A minibinder against thymidylate kinase

The target was thymidylate kinase from Actinoplanes regularis: MPKSSAMATPARGPIRIAVSGIDGSGKTELCQRIAEYVRVAGRNAHIVGNLPRAYRQPVTAVVDLADPRLSSFFFNYAKLHHDDAGRARSAFTPRFVDYVMALEEVRIHHEAMAIAAESDVVVHDRHELDRRVHALRAGCNPDDLNLVFDQIPAPDLSVLLDLPARTALERITRRGTRGYDENEADLTTNRCVYLDLVRDRPQVTVVDARPAAAVVFNTVAPLVTTLLTLRHLEQVR

The starting binder was: GFEEDFKLLVKLFKEYFRQGGKDNAELQRQIFRTMNRILQYYLKEKNPERKKLYSDVWDTFVNTPDPEALDKFL

Modelled complex:
């Protein structure tokens, strides 16, 4: 092959794949399998948004992974004034904090994409859909969320991993890493919010996450192959 | 532009704190929309020096310890 058009197409940016779903749905495992699949196909892949533990916010994890100097521009303000005893703790409601977190997601998206500009594929382990669910649960107005999240370009593939809350909870418990807030009622409510959000979003592919991880990946793999093939055809023109 | 909306943001924050910062949804929405415009000025700024200036102003704002000290931005 002559020198690849991939070397000559920085303006297009990486293929973007987002994986969403309730805790225990297998997001991280699917992201890892997608990235490995891409690498076996001879392309590089970057996973962003992966949280190491429940104490870290998705925004913070993205900043820590991509560039430490991008840490929490908007989130630091909310955290400083929310968590500081005796100043603004009672002044910042969860709704206000989640509005700030939505703005931070937009900022981090733009800065992270600049850092990942040379990647062939970026896999988002949680993305704006997951932030929307959190913000809606906190009482944010959906129209206000649209104002902000419409600034984030849609991924080329968006996957929602769906399964019953009880099954997800069993997986979380089996891992021995159950967080304080992880219970069947919260997982059920979150699942309903995800399903309600995607009802009017045909671009989101809902995937049954009840099967084993390999089976779930086999459902997604043809979609990834299609994206890689289409990008290659665009670049060789 | 950035300067006008930043001063507006400061005034809105002072009002938010004056009201005790609780559940005033309309004021929260005004703050949110103003912050969004400021974010857009930052993201769209191509001059590295002006972009750094915007982030430096924001960092100073975030590190201002109480609402009365915010008057320095007005």
């Amino acid at each position: 092959m002559p020198k690849s058009s991939a070397m000559a197409t920085p303006a297009r940016g990486p293929i973007r794949i987002a994986v969403s779903g309730i805790d225990g749905s297998g997001k991280t495992e699917l992201c890892q399998r997608i990235a490995e699949y891409v690498r076996v196909a001879g392309r590089n892949a970057h996973i962003v948004g992966n949280l190491p533990r429940a104490y870290r916010q998705p925004v913070t994890a993205v900043v820590d992974l991509a560039d430490p100097r991008l840490s929490s521009f908007f989130f630091n303000y909310a955290k400083l004034h929310h968590d500081d005893a005796g100043r603004a703790r009672s002044a910042f409601t969860p709704r206000f904090v989640d509005y700030v977190m939505a703005l931070e997601e937009v900022r981090i998206h733009h800065e992270a994409m600049a850092i990942a500009a040379e990647s062939d594929v970026v896999v988002h382990d949680r993305h704006e859909l997951d932030r929307r669910v959190h913000a809606l649960r906190a009482g944010c107005n959906p129209d206000d969320l649209n104002l902000v999240f419409d600034q984030i370009p849609a991924p080329d593939l968006s996957v929602l991993l769906d399964l019953p809350a009880r099954t997800a909870l069993e997986r979380i418990t089996r891992r021995g890493t159950r967080g304080y807030d992880e219970n069947e009622a919260d997982l059920t409510t979150n699942r309903c919010v995800y399903l309600d959000l995607v009802r009017d979003r045909p671009q989101v592919t809902v995937v049954d996450a009840r099967p084993a991880a390999a089976v779930v990946f086999n459902t997604v793999a043809p979609l990834v192959t299609t994206l890689l093939t289409l990008r290659h055809l665009e670049q060789v023109r | 532009g950035f300067e006008e909306d930043f001063k507006l943001l400061v005034k809105l924050f002072k009002e938010y704190f004056r009201q005790g910062g609780k559940d005033n949804a309309e004021l929260q929405r005004q703050i949110f929309r103003t912050m969004n415009r400021i974010l857009q000025y930052y993201l769209k700024e191509k001059n590295p020096e002006r972009k750094k200036l915007y982030s430096d102003v924001w960092d100073t704002f975030v590190n201002t310890p109480d609402p009365e000290a915010l008057d320095k931005f007005l």

Every structure and every effect on binding described here came from computation, not from an experiment.

The first mutant combined Q28S and Y42I, and its predicted complex was far looser than the starting one. Q28, on the binder's second helix, had hydrogen-bonded to target T93 and R95 and lain against F96. Serine, probably too short to do the same, only grazed F96, and the binder shifted. Neither residue at binder position 42 made steady contact, so that mutation's share was unclear.

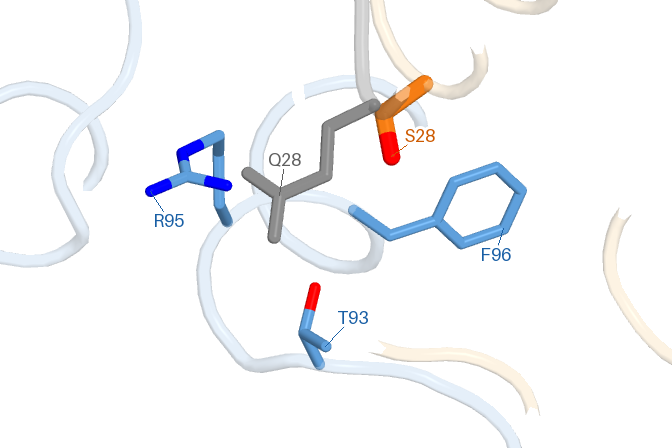
Q28S beside target T93, R95 and F96, with the old side chain gray, the new one orange and target residues blue. Only one of the repeated predictions is pictured each time, with dashes for its possible hydrogen bonds; a bond that most other predictions lack is treated as absent in the text.

F13A with F61Y seemed to hurt binding in the model. Both phenylalanines, on the first and third helices, had rested on target Y77. A13 touched target F73 instead, and Y61 found no steady partner, so the loss of aromatic packing on Y77 was a plausible cause.

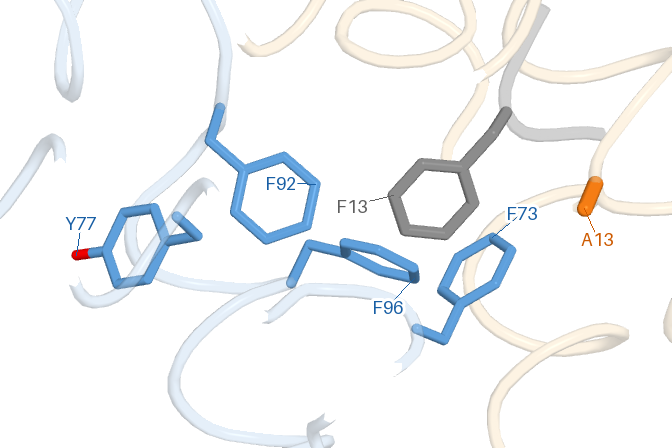
F13A with target F73, Y77, F92 and F96.

With A25E and Q40Y, both on the second helix, predicted binding stayed about the same, and the baseline was kept. E25 lay against target R95, which alanine had only brushed, but formed no salt bridge. Y40, like the glutamine before it, hardly reached target Q151.

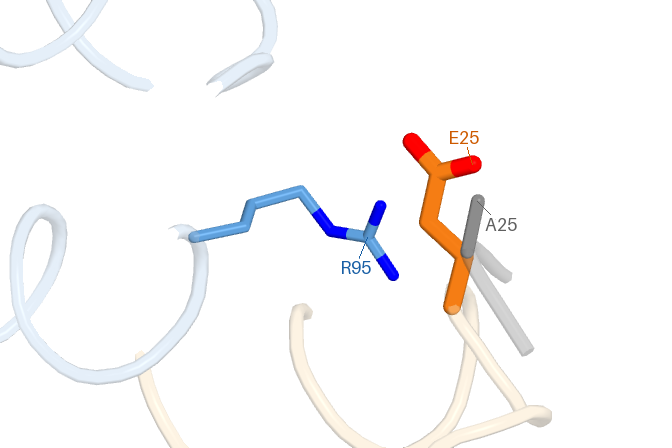
A25E next to target R95.

Carrying D23Y and F61N, the binder was expected to interact far more weakly. D23, in the loop before the second helix, had formed a salt bridge with target R95, and F61 had covered target Y77. The mutations removed a charge and a hydrophobic ring, but with no reliable binding position I could not tell what the replacements did.

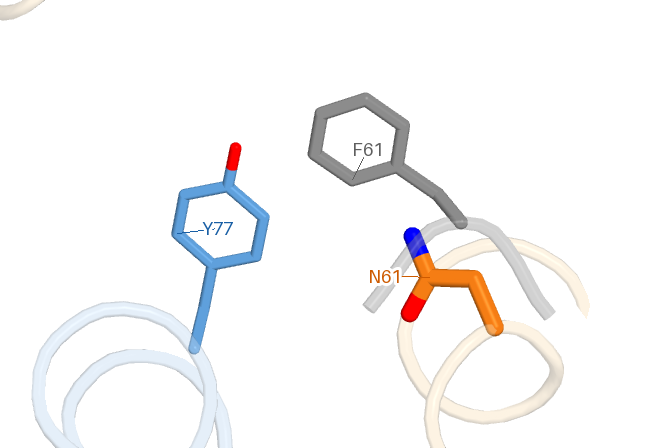
F61N near target Y77, with the mutant laid onto the baseline's pose.

The computed consequence of L39E and S55I was a loss of affinity. L39, on the second helix, had nestled against target F74, L103 and V106. Glutamate exchanged these for a salt bridge with target R107, apparently a poor return for the hydrophobic contact. Binder position 55 had no steady partner before or after.

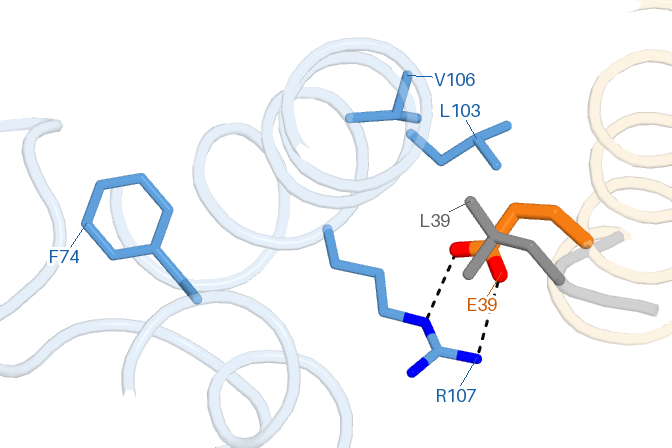
L39E among target F74, L103, V106 and R107.

Y42H with F61D gave a complex predicted to be far looser, again without a trustworthy pose. Y42 had made no steady target contact, while F61 had leaned on target Y77. A carboxylate is a poor substitute for a ring in such a spot, though the histidine may also have contributed.

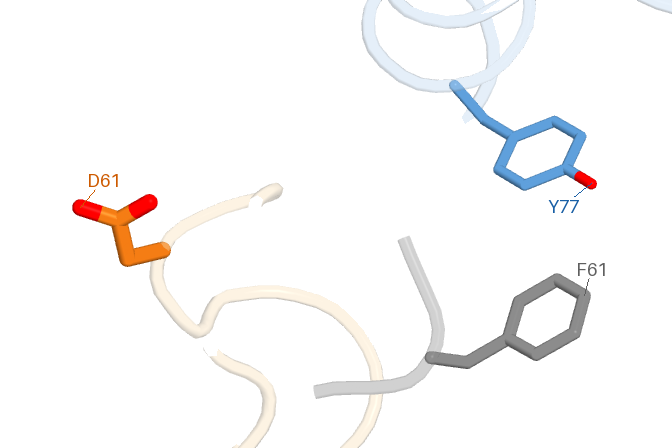
F61D near target Y77, with the mutant superposed on the baseline's pose.

L39F with Y42L appeared to harm predicted binding. F39 touched target L70 instead of the leucine's partners F74, L103 and V106, suggesting that being hydrophobic was not enough and shape mattered too. L42, like the tyrosine, made no steady contact.

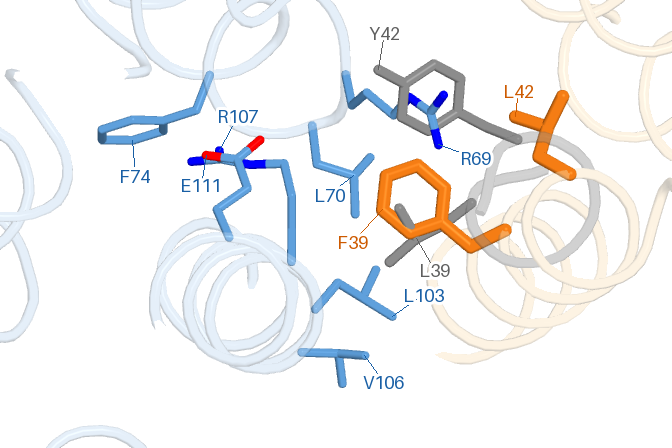
L39F and Y42L with target residues including L70, F74, L103 and V106.

When L43K and K51I were applied, modelled binding strengthened, and this mutant became the baseline. K43, on the second helix, kept the leucine's contact with target H110 and added a hydrogen bond to Q151. On the third helix, K51 had had no steady partner, whereas I51 settled against target R69 and L70, as suits a branched nonpolar side chain. The binder also moved: M35 gained target V100, while D23 lost its salt bridge and L39 drew back from target L103. The gain could not be assigned to either mutation alone.

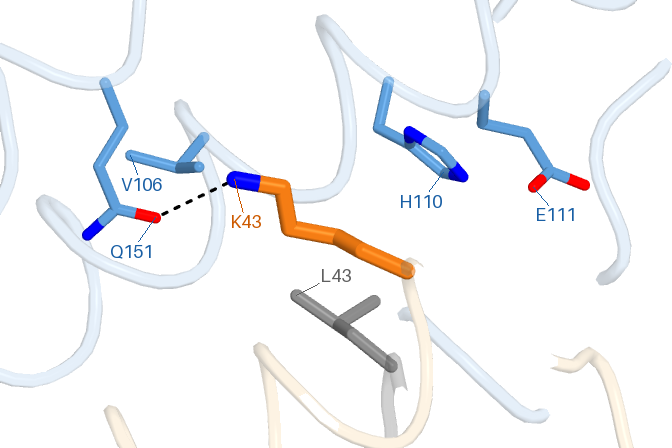
L43K with target V106, H110, E111 and Q151.

Carrying N24D and Q28H as well, the binder formed a stronger predicted interaction, and both mutations joined the baseline. H28 kept the glutamine's hydrogen bond to target R95 and its contact with F96, and added Y99. An imidazole can hydrogen-bond while offering a flat face to aromatic neighbours, which may explain the fit. D24, like the asparagine, only skimmed R95, but in the same loop the backbones of K22 and D23 now hydrogen-bonded to target T93 and R95, respectively. Either mutation could have helped seat that loop.

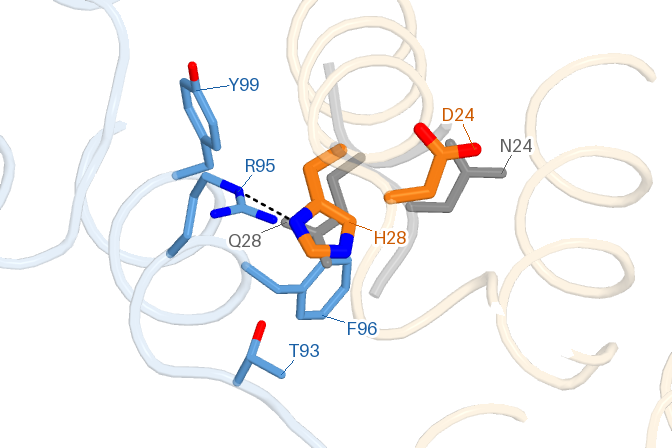
Q28H and N24D with target T93, R95, F96 and Y99.

For A25G with R29Y, the calculation gave a large loss. A25 had sat against target R95, and glycine lost that contact and may have loosened the helix. R29 had lain along target Y99 and N141 and formed a salt bridge with D144; the uncharged tyrosine merely rested on D144. The binder shifted, and the hydrogen bonds from K22, D23 and H28 to target T93 and R95 disappeared.

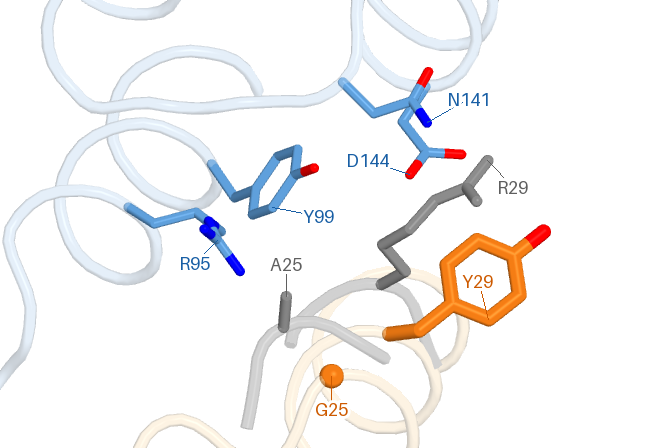
R29Y and A25G with target R95, Y99, N141 and D144.

H28Q and I51K restored two starting residues, and the complex was likely far looser than the baseline's. Q28 hydrogen-bonded to target T93 and R95 but lacked the histidine's contact with Y99. K51 left target R69 and L70 for a hydrogen bond to H110. The pose changed and the loop's backbone bonds were lost. K43 and D24 were thus not enough to hold the predicted gains, and H28, I51 or both mattered.

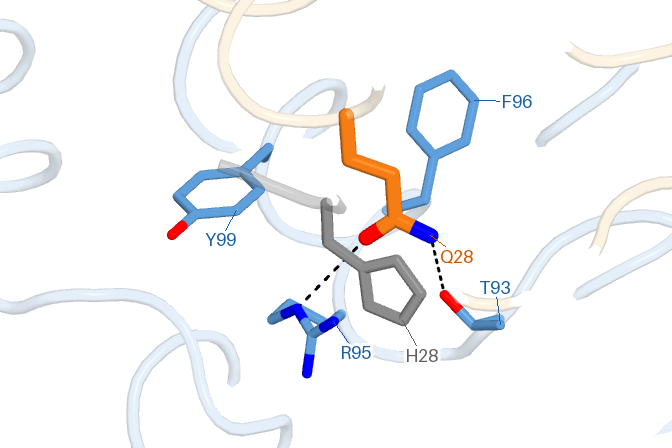
H28Q with target T93, R95, F96 and Y99.

Q40N with F61N seemed to hurt badly in the model, which found no dependable pose. In this baseline Q40 hydrogen-bonded to target Q151, and F61 lay against target F92 and F96. The shorter amide might not have reached Q151, and asparagine offered little to that aromatic patch.

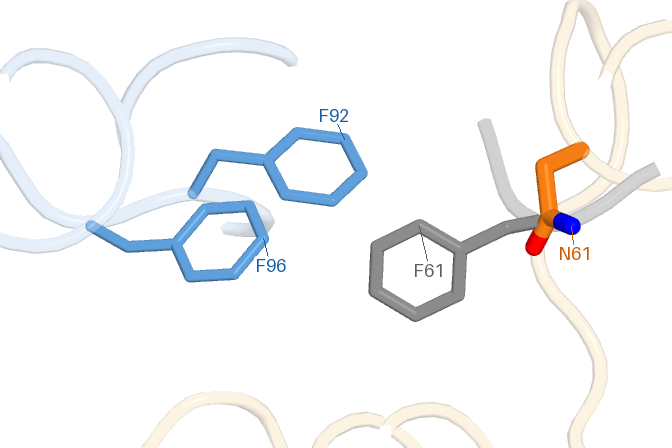
F61N near target F92 and F96, with the mutant overlaid on the baseline's pose.

With R33L and F61Y, binding was expected to weaken sharply. R33, on the second helix, had formed a salt bridge with target D144, whereas leucine scarcely touched D144 and L147. Y61 kept target F92 but lost F96, and the loop's backbone hydrogen bonds went too. The missing charge, the added hydroxyl or both could have been responsible.

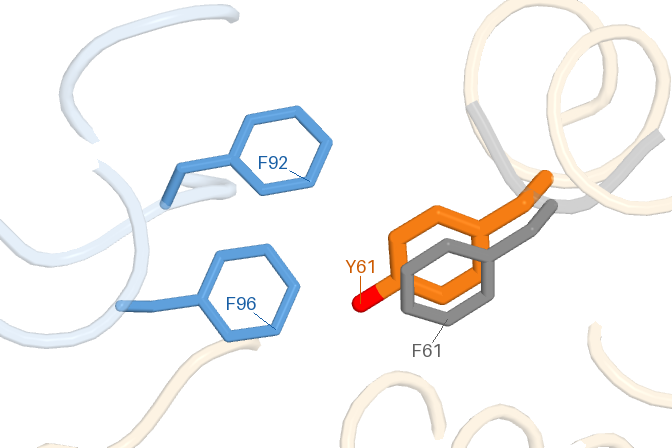
F61Y against target F92 and F96.

Bearing I31H and N36D, the binder had a far weaker predicted interaction and could not be placed with confidence. On the second helix, I31 had touched target F96 and N36 target L103. Adding polarity and charge against these hydrophobic residues was probably unfavorable.

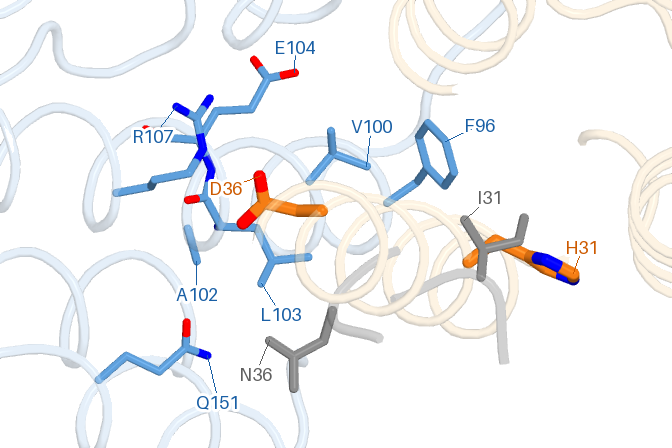
I31H and N36D with target residues including F96, V100, L103 and E104, the mutant laid onto the baseline's pose.

The predicted result of L39D and V62P was a large loss. L39 by now only brushed target L103 and R107; aspartate made a salt bridge with target R69 but came close to the like charge of D67. V62 had fitted against target F73, N76 and F92. Proline held none of them and may have distorted the third helix.

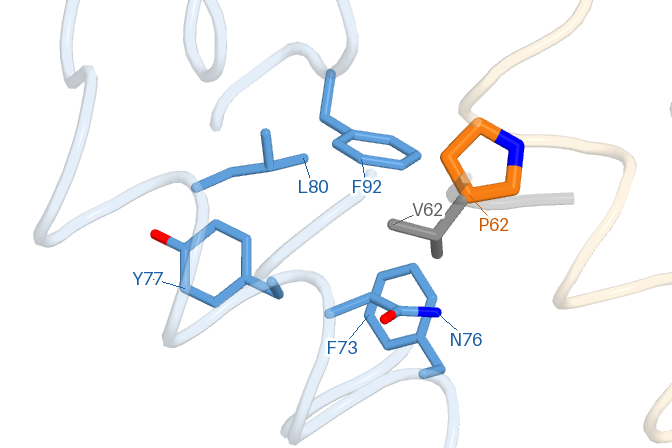
V62P with target F73, N76, Y77, L80 and F92.

The best design overall therefore carried N24D, Q28H, L43K and K51I, and was predicted to bind far better than the start, with a confidently modelled interface.

Its sequence was: GFEEDFKLLVKLFKEYFRQGGKDDAELHRQIFRTMNRILQYYKKEKNPERIKLYSDVWDTFVNTPDPEALDKFL

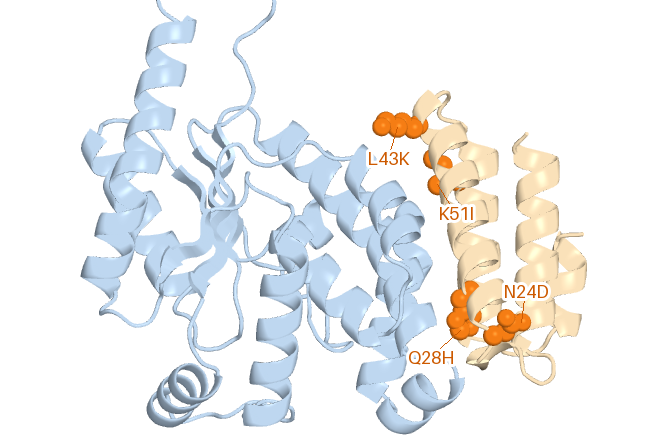
The final complex, with the target pale blue, the binder pale orange and side chains differing from the start as orange spheres.

Taken together, the predictions favored a hydrophobic centre against the target's F73, F92, F96, Y99, V100 and L103. The binder supplied it through aromatic Y16, F32, W58 and F61 and nonpolar I31, M35 and V62, although Y16, F32, M35 and W58 were never varied. Toward one side, target L70 met binder I51, Y42 and Y54, so nonpolar or aromatic side chains appeared to suit it.

Around that centre, the predictions favored histidine at binder position 28 between target R95, F96 and Y99, arginines at 29 and 33 facing target D144, glutamine at 40 reaching target Q151, and a loop at 22 and 23 whose backbone could bond to target T93 and R95. They argued against replacing binder F61, even with tyrosine, against acidic or bulkier residues at 39, and against losing Y42 or either arginine. Serine at 28, glycine at 25, proline at 62, and histidine at 31 with aspartate at 36 also fared poorly. Since all mutations came in pairs, these preferences remained inferences about individual positions.